# Reshaping a minibinder for a Treponema denticola NlpC/P60 protein

On its target, an NlpC/P60 domain-containing protein from Treponema denticola, this binder covers a surface of helices, loops and a short stretch of strand, where aromatic side chains lie among polar groups and exposed backbone. The binder has 65 residues and meets that surface with its first two helices.

Target sequence: MNIQDLFKSIGDGGCLYLCYYYCACGFDFSYDKIIGAYEALLDYGNIKTNGYVLNGEAVIKQLGSNKKIIKGIPKEGEYIACYVYKDYTHFVVKNAATDKIIFNSMANSVCVIKGTEDKTRARYLE

Starting binder sequence: DEFKKIEKEIKDSFKKIEKVEDEELKAKLYQNIFFPFMKEFGKVDDVEEAKSLLKRLNKELKKFQ

Modelled complex:
């Protein structure tokens, strides 16, 4: 898979992958790690070519983290929020205490602008 | 082959962001500049579009160096 195909894949539906990356690695984003881990996850079938994450635990492991994915919203700290608009979904990272979005791979997401948070799909790393 | 040269330039530009010490600035550079570039680059049809996008990317990154 060439770099254009990888960028299309991440750009089309990689928001959850990038949220997991942020939660596992923080702002220490690395090109080789972002692209290398994503390509490996695609090759092993843990992410679909459209960016859909099939196995979140495999993503966390590929990124070198021992953290677990916990369903729900914590009382404080970071969590991955799902926003929904019609048939579209978008994932961001929020601060649970302040309810503010602290990481968003697509600032103009219609899901965030016009949609609502589906709290049943919230998750965080612990 | 032109695409391979462009891919190398993209990687080099990305590494400039990696060197930013201020984590909040680094995050803003990824969110506002690089991830939007990824999305656009995945949709280009030819080498000239790719070169134009890369030129814009480098121009935007220069503002923070």
């Amino acid at each position: 898979m060439n770099i254009q195909d990888l960028f299309k894949s991440i750009g089309d539906g990689g928001c959850l992958y990038l949220c997991y990356y942020y939660c596992a690695c923080g702002f220490d984003f690395s090109y080789d790690k972002i692209i290398g881990a994503y390509e490996a996850l695609l090759d092993y079938g843990n992410i679909k070519t459209n960016g859909y994450v099939l196995n979140g635990e495999a993503v966390i492991k590929q990124l070198g983290s021992n953290k677990k994915i916990i369903k729900g919203i914590p009382k404080e700290g970071e969590y991955i929020a799902c926003y929904v608009y019609k048939d579209y979904t978008h994932f961001v990272v929020k601060n649970a205490a302040t309810d503010k979005i602290i990481f968003n791979s697509m600032a103009n997401s219609v899901c965030v602008i016009k949609g609502t948070e589906d709290k049943t799909r919230a998750r965080y790393l612990e | 082959d032109e695409f391979k040269k462009i891919e190398k330039e993209i990687k080099d530009s990305f590494k400039k962001i990696e060197k930013v010490e201020d984590e909040e600035l680094k995050a803003k550079l990824y969110q506002n500049i690089f991830f939007p570039f990824m999305k656009e680059f995945g949709k280009v049809d030819d080498v000239e579009e790719a070169k134009s996008l890369l030129k814009r990317l480098n121009k935007e990154l220069k503002k923070f160096q």

All structures and binding outcomes here are computed predictions, and none comes from an experiment. Each round makes several swaps in the running best, and they carry forward only if the design improves. Swaps always refer to binder residues.

## The two contacting helices

Do Glu18Ile and Phe37Val make a better binder, a worse one or an equivalent one? A far worse one, by prediction. In the starting design, binder Glu18 rests against target Ser30 and hydrogen-bonds to the backbone of target Tyr31, while binder Phe37 meets target Phe7. Isoleucine's side chain cannot make that bond and valine has less reach than a ring, but the variant has no reliable pose to confirm either loss.

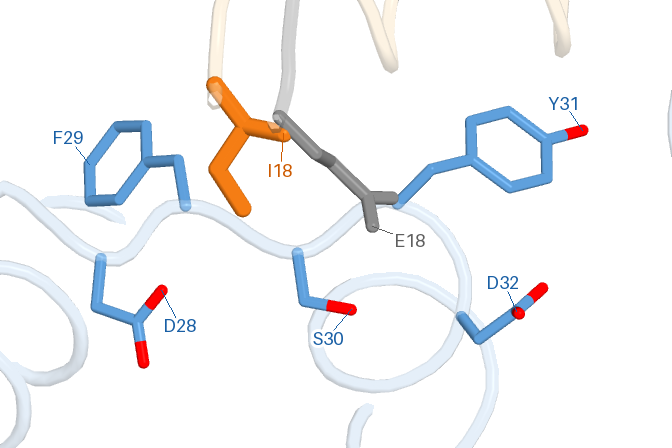
Glu18Ile is shown near target Ser30 and Tyr31, with the old side chain gray, the new one orange and target residues blue. Only one of the repeated predictions is pictured each time, with dashes for its possible hydrogen bonds; some don't hold up in repeat predictions, and the text doesn't count them.

What happens to affinity when Phe3Tyr, Lys11Arg, Glu18Arg and Phe35Tyr are introduced? Predicted affinity falls sharply, and the binder's placement becomes uncertain. Binder Phe35 normally sits among target Leu18, Phe29, Phe103 and Ser105, a mostly oily site where an added hydroxyl may be costly to bury. The arginines could also disturb the salt bridge to target Asp32 and the backbone bond to target Tyr31.

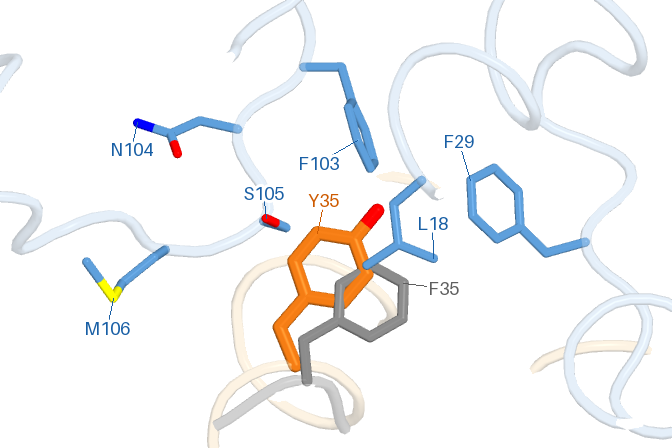
Phe35Tyr is laid onto the earlier pose among target Leu18, Phe29 and Phe103.

Is it true that the Phe37Asp, Met38Ala variant binds about as well as the running best? No, it is predicted to bind far worse. Both original side chains cover target Phe7, and the methionine also reaches target Ile10. No dependable complex emerges, plausibly because a charge and a small methyl group are poor cover for this hydrophobic patch.

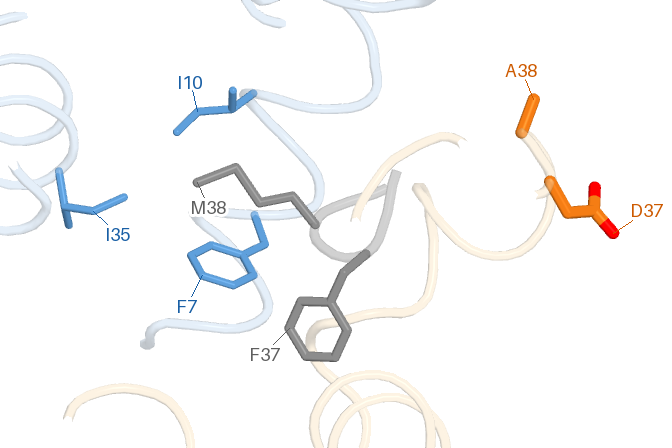
Met38Ala and Phe37Asp are laid onto the earlier pose beside target Phe7 and Ile10.

Is the binder better, worse or unchanged with Phe3Leu, Phe14Trp and Tyr30Ser? It is predicted to be worse, with no clear docking position. Binder Phe14 fits against target Ser30, Tyr31 and Ile34, where tryptophan may be too bulky. Serine gives up the ring that lies on target Phe29, while binder Phe3 has only a glancing contact to lose.

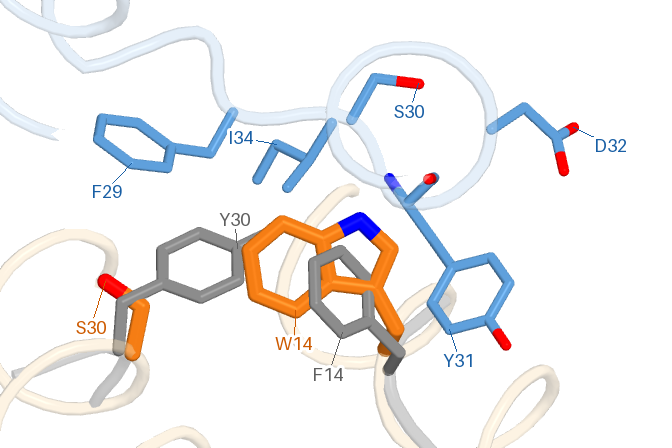
Phe14Trp and Tyr30Ser are laid onto the earlier pose near target Phe29, Tyr31 and Ile34.

## Along the second helix

How does affinity respond to Ile10Val, Gly42Tyr and Lys43Val? Modelled affinity falls. Binder Ile10 touches target Phe7, while binder Gly42 and Lys43 only graze the target helix bearing Gln4. A tyrosine in place of glycine might crowd that helix, though without a trustworthy pose the cause stays open.

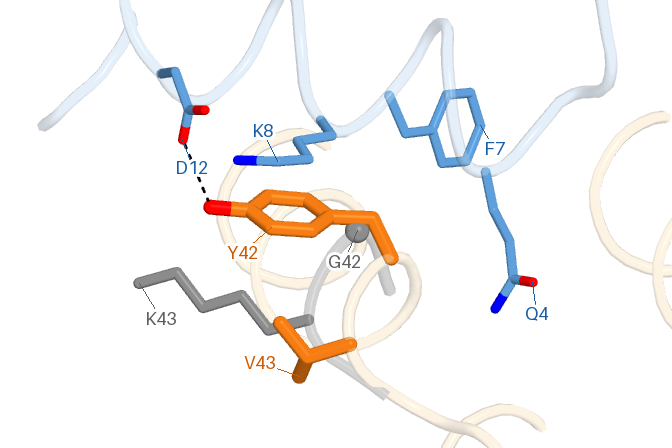
Gly42Tyr and Lys43Val appear with target Gln4, Phe7, Lys8 and Asp12.

Do Gln31Glu, Phe35Leu and Lys39Pro leave binding about the same? No, predicted binding is far weaker, and the complex is poorly defined. All three original residues make contacts, including hydrogen bonds from binder Gln31 and Lys39 to the target backbone at Asn104 and Gly11, respectively. Proline may distort the helix, and leucine may underfill the phenylalanine's site.

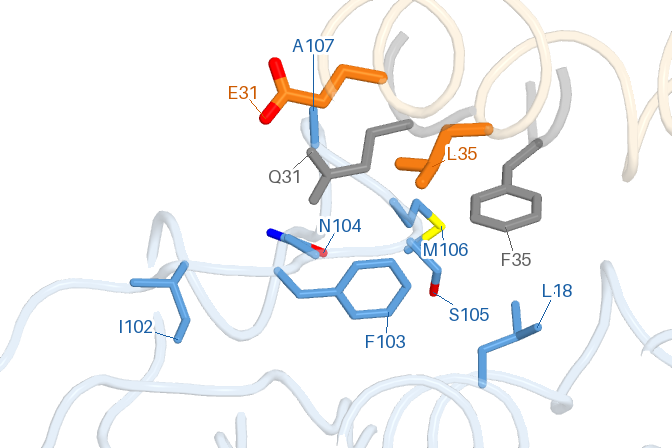
Phe35Leu and Gln31Glu are laid onto the earlier pose near target Leu18, Phe103 and Asn104.

Do Lys19Ser, Glu23Pro, Tyr30Lys and Gln31Asn help, hurt or make no difference? They hurt predicted binding badly, leaving no convincing pose. Lysine puts a charge where binder Tyr30 meets target Phe29, and asparagine may be too short to reach the backbone of target Asn104. Proline could also upset the contact with target Phe27, whereas binder Lys19 has no regular partner on the target.

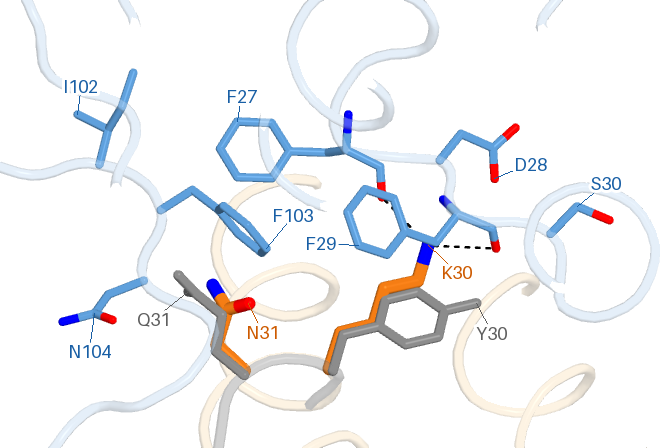
Gln31Asn and Tyr30Lys appear with target Phe29, Phe103 and Asn104.

What becomes of affinity with Phe34Trp, Phe35His and Phe41Ile? Computed affinity drops steeply. Binder Phe34 and Phe41 both lean on target Phe7, so two of its partners change shape at once, while histidine brings polarity to the oily site around target Leu18. Either could matter, but the variant cannot be placed reliably.

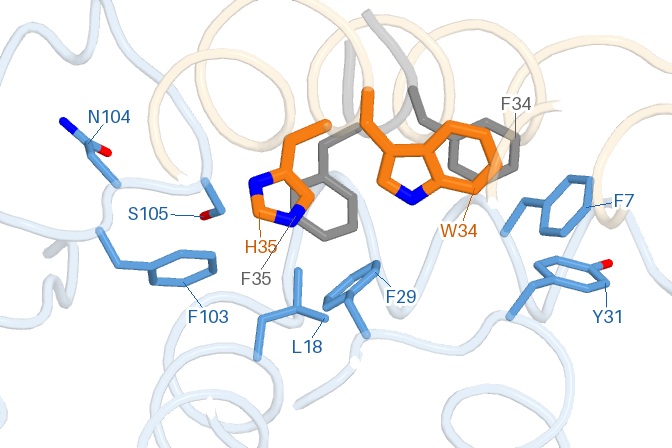
Phe35His and Phe34Trp appear with target Phe7, Leu18, Phe29 and Phe103.

Does a variant with Phe14Leu, Tyr30Lys, Gln31Phe and Met38Leu match the running best? No, it is expected to bind far worse, and its position is unresolved. It gives up two rings facing the target stretch from Phe29 to Ile34, along with the amide that bonds to target Asn104. The new phenylalanine apparently cannot compensate.

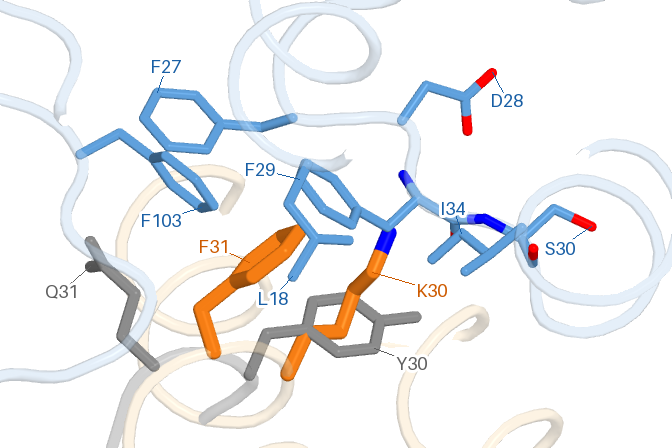
Gln31Phe and Tyr30Lys are laid onto the earlier pose near target Phe27, Phe29 and Phe103.

## The aromatic patch and its polar borders

Is a binder with Ala27Lys and Tyr30Phe better, worse or equivalent? It is predicted to be better, and becomes the running best. Binder Lys27 keeps alanine's contact with target Phe27, reaches target Tyr22 and hydrogen-bonds to the backbone of target Ile102. Binder Phe30 loses the bond to target Phe29 but nestles among target Leu18, Phe29 and Phe103, and binder Phe14 now touches target Phe29 too. Broader packing may explain the gain, though neither swap is tested alone.

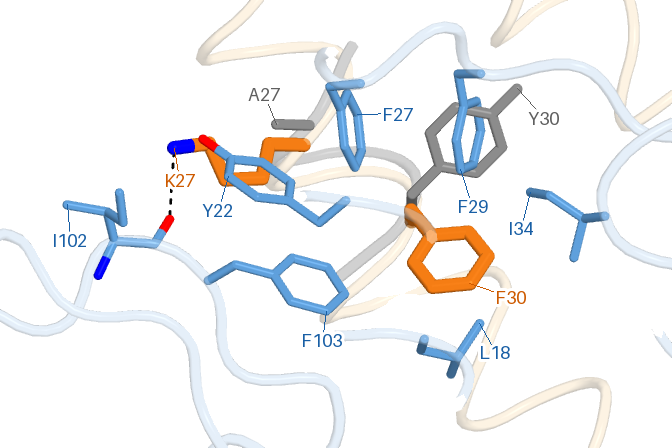
Tyr30Phe and Ala27Lys appear with target Tyr22, Phe27, Phe29, Ile102 and Phe103.

Where does affinity go with Glu18Asn, Gln31Glu and Phe37Tyr? Predicted affinity falls. Binder Asn18 preserves the backbone bond to target Tyr31, but binder Glu31 lets go of target Asn104 and binder Tyr37 has no lasting hold on target Phe7. Binder Phe14 also trades target Phe29 and Ser30 for Phe7. These losses seem to outweigh a new salt bridge from binder Lys15 to target Asp32.

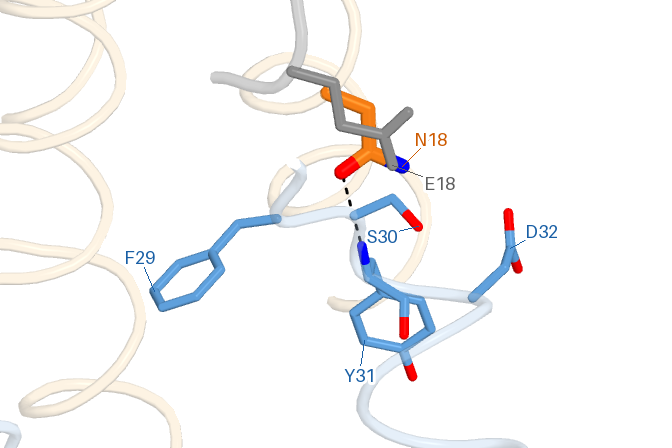
Glu18Asn appears with target Ser30, Tyr31 and Asp32.

Is binding about equal after Gln31Glu, Lys43His and Val44Ala? No, it is predicted to improve, and all three swaps carry forward. Where lysine only brushes target Gln4, binder His43 lies against target Lys8 and hydrogen-bonds to target Asp12. Binder Glu31 keeps the backbone bond to target Asn104 this time, and binder Ala44 still holds target Gln4 through its own backbone. The new contacts point to histidine, without isolating its effect.

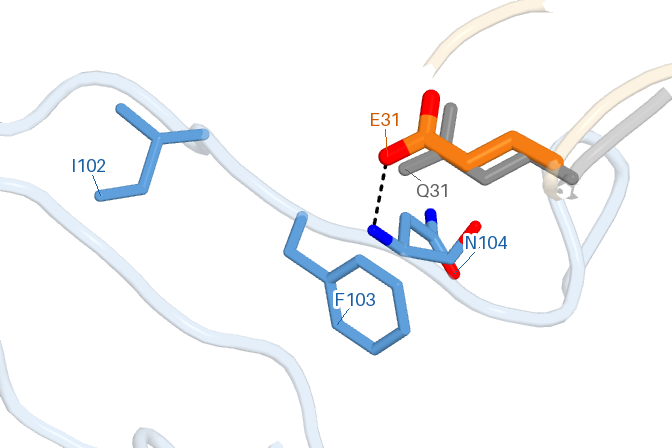
Gln31Glu appears with target Ile102, Phe103 and Asn104.

Do Lys27Ala, Phe30Lys, Glu31Val and Ala44Asn give a stronger, weaker or similar binder? A much weaker one is predicted, with no settled pose. Alanine and valine side chains cannot bond to the target backbone at Ile102 and Asn104, and lysine replaces the ring on target Phe29. Together they probably remove much of the grip on this patch.

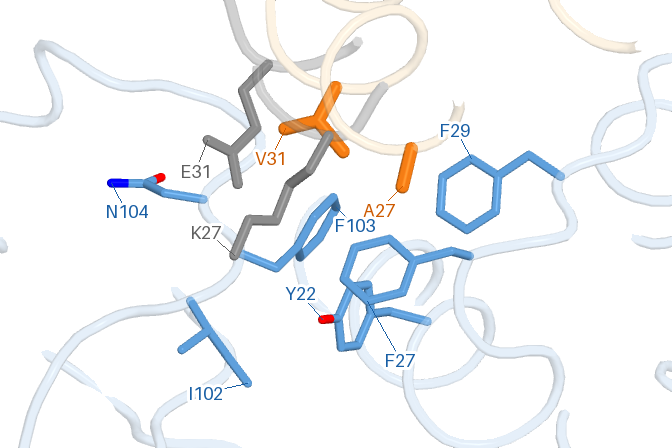
Glu31Val and Lys27Ala appear with target Phe27, Ile102, Phe103 and Asn104.

What do Ile10His, Glu23Asp, Met38Leu and Lys39Gln do to affinity? Modelled affinity falls a long way. Binder His10 loses the contact with target Phe7, and binder Gln39 replaces a salt bridge to target Asp12 with a hydrogen bond while dropping the bond to target Gly11. Binder Leu38 keeps methionine's partners, but binder Phe14 parts from target Phe29, Ser30 and Ile34, suggesting a wider loosening.

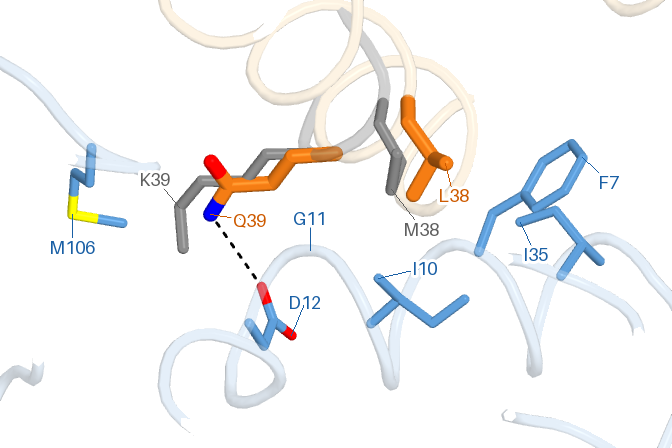
Met38Leu and Lys39Gln appear with target Phe7, Ile10, Gly11 and Asp12.

Is the Phe3Tyr, Phe30Asn, Phe35Leu, Ala44Gln variant on a par with the running best? No, its computed binding is far worse. Binder Leu35 retains target Phe103 but no longer reaches target Leu18, Phe29 or Ser105, which suggests an underfilled site. Binder Glu31 also releases target Asn104. New hydrogen bonds to target Gln4 and Tyr22 do not appear to make up for this.

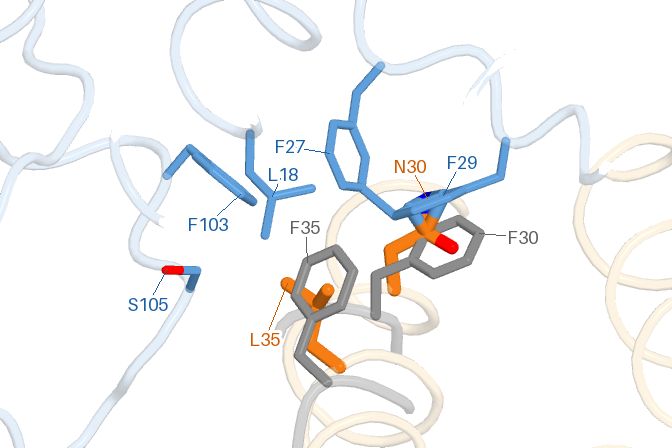
Phe35Leu and Phe30Asn appear with target Leu18, Phe29, Phe103 and Ser105.

## Around the target's first helix

Is the binder better, worse or equivalent with Phe3Trp, Ile10Val, Asp12Lys and Phe41Ile? Better, by prediction, and this becomes the running best. Binder Trp3 spreads its larger ring over target Ile3 and Gln4, binder Val10 and Ile41 still meet target Phe7, and binder Lys12 makes no lasting contact. New backbone bonds join binder Glu31 to target Ala107 and binder Gly42 to target Gln4, and binder Pro36 meets target Met106. Although binder Glu18 loses its bond to target Tyr31, the helices may sit more snugly overall.

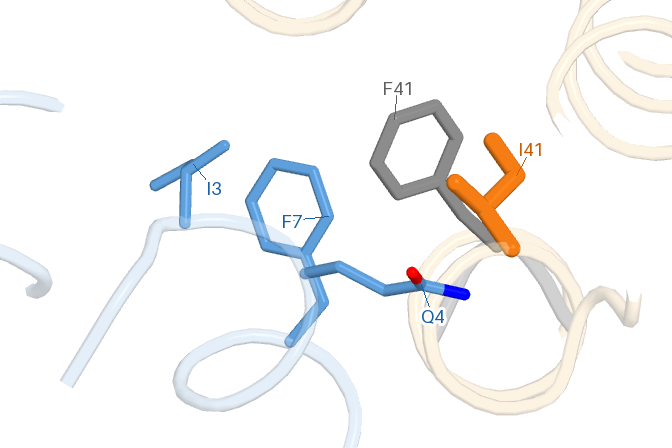
Phe41Ile appears with target Ile3, Gln4 and Phe7.

How does affinity change with Trp3Tyr, Val10Ile, His43Lys and Lys59Glu? It is predicted to fall sharply. Binder Tyr3 bonds to target Gln4 but misses target Ile3, and binder Lys43 loses target Lys8 and Asp12, perhaps through repulsion between the lysines. The recently gained contacts of binder Glu31, Pro36 and Gly42 also vanish. Binder Ile10 still touches target Phe7, and binder Glu59 lies off the interface.

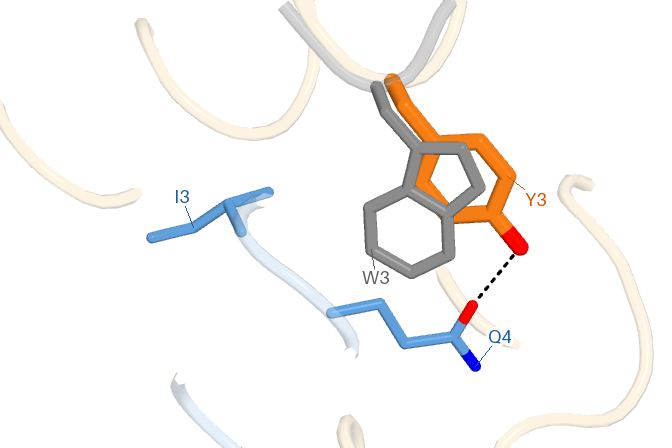
Trp3Tyr appears with target Ile3 and Gln4.

Does binding hold steady with Glu7Gln, Glu18Asp and Lys26Leu? No, the variant is predicted to bind worse. Binder Gln7 stays on target Ile3 but lacks glutamate's hydrogen bond to target Tyr31, while binder position 18 remains marginal. Binder Leu26 adds target Phe29, yet binder Phe14 loses target Ser30 and Ile34, and the backbone bond to target Ala107 breaks. Extra packing by binder Val10 and Phe30 seems insufficient to offset this.

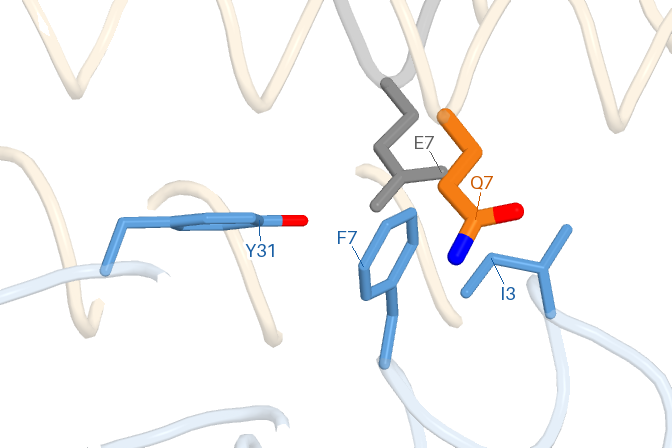
Glu7Gln appears with target Ile3, Phe7 and Tyr31.

Do Val10Ile, Glu18Leu and Gly42Phe improve the binder, weaken it or leave it level? They weaken predicted binding greatly, and no credible pose remains. Binder Gly42 comes close enough to bond to target Gln4 through its backbone, so a ring there may push the helices apart. That fits the earlier tyrosine variant, though both come with other swaps.

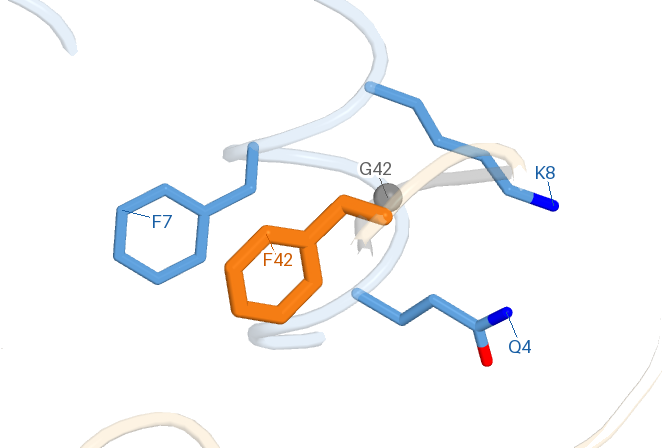
Gly42Phe appears with target Gln4, Phe7 and Lys8.

## The whole interface

The best design carries Phe3Trp, Ile10Val, Asp12Lys, Ala27Lys, Tyr30Phe, Gln31Glu, Phe41Ile, Lys43His and Val44Ala. It is predicted to bind far better than the start, with a confidently modelled interface.

Final binder sequence: DEWKKIEKEVKKSFKKIEKVEDEELKKKLFENIFFPFMKEIGHADDVEEAKSLLKRLNKELKKFQ

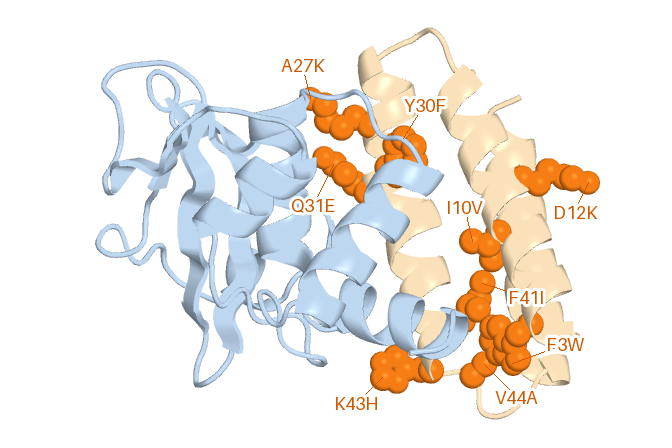
The final complex shows the target in pale blue and the binder in pale orange, with side chains that differ from the start as orange spheres.

The predictions favor a binder with phenylalanines at 14, 30 and 35 around target Phe29, and tryptophan at 3 over target Ile3 and Gln4. Target Phe7 is well served by nonpolar partners, here binder Val10, Met38 and Ile41. Around this core, they favor polar side chains that reach specific partners: binder Lys27 and Glu31 for the target backbone at Ile102 and Asn104, binder Glu7 and Lys11 for target Tyr31 and Asp32, and binder Lys39 and His43 for target Asp12.

They disfavor designs with a smaller or more polar residue at binder position 35, no ring at 30, a bulky ring at 42 or new prolines in the second helix. These preferences are inferred from grouped swaps, and context matters: Gln31Glu, Ile10Val and Phe41Ile each appear in losing variants as well as in the design the predictions favor most.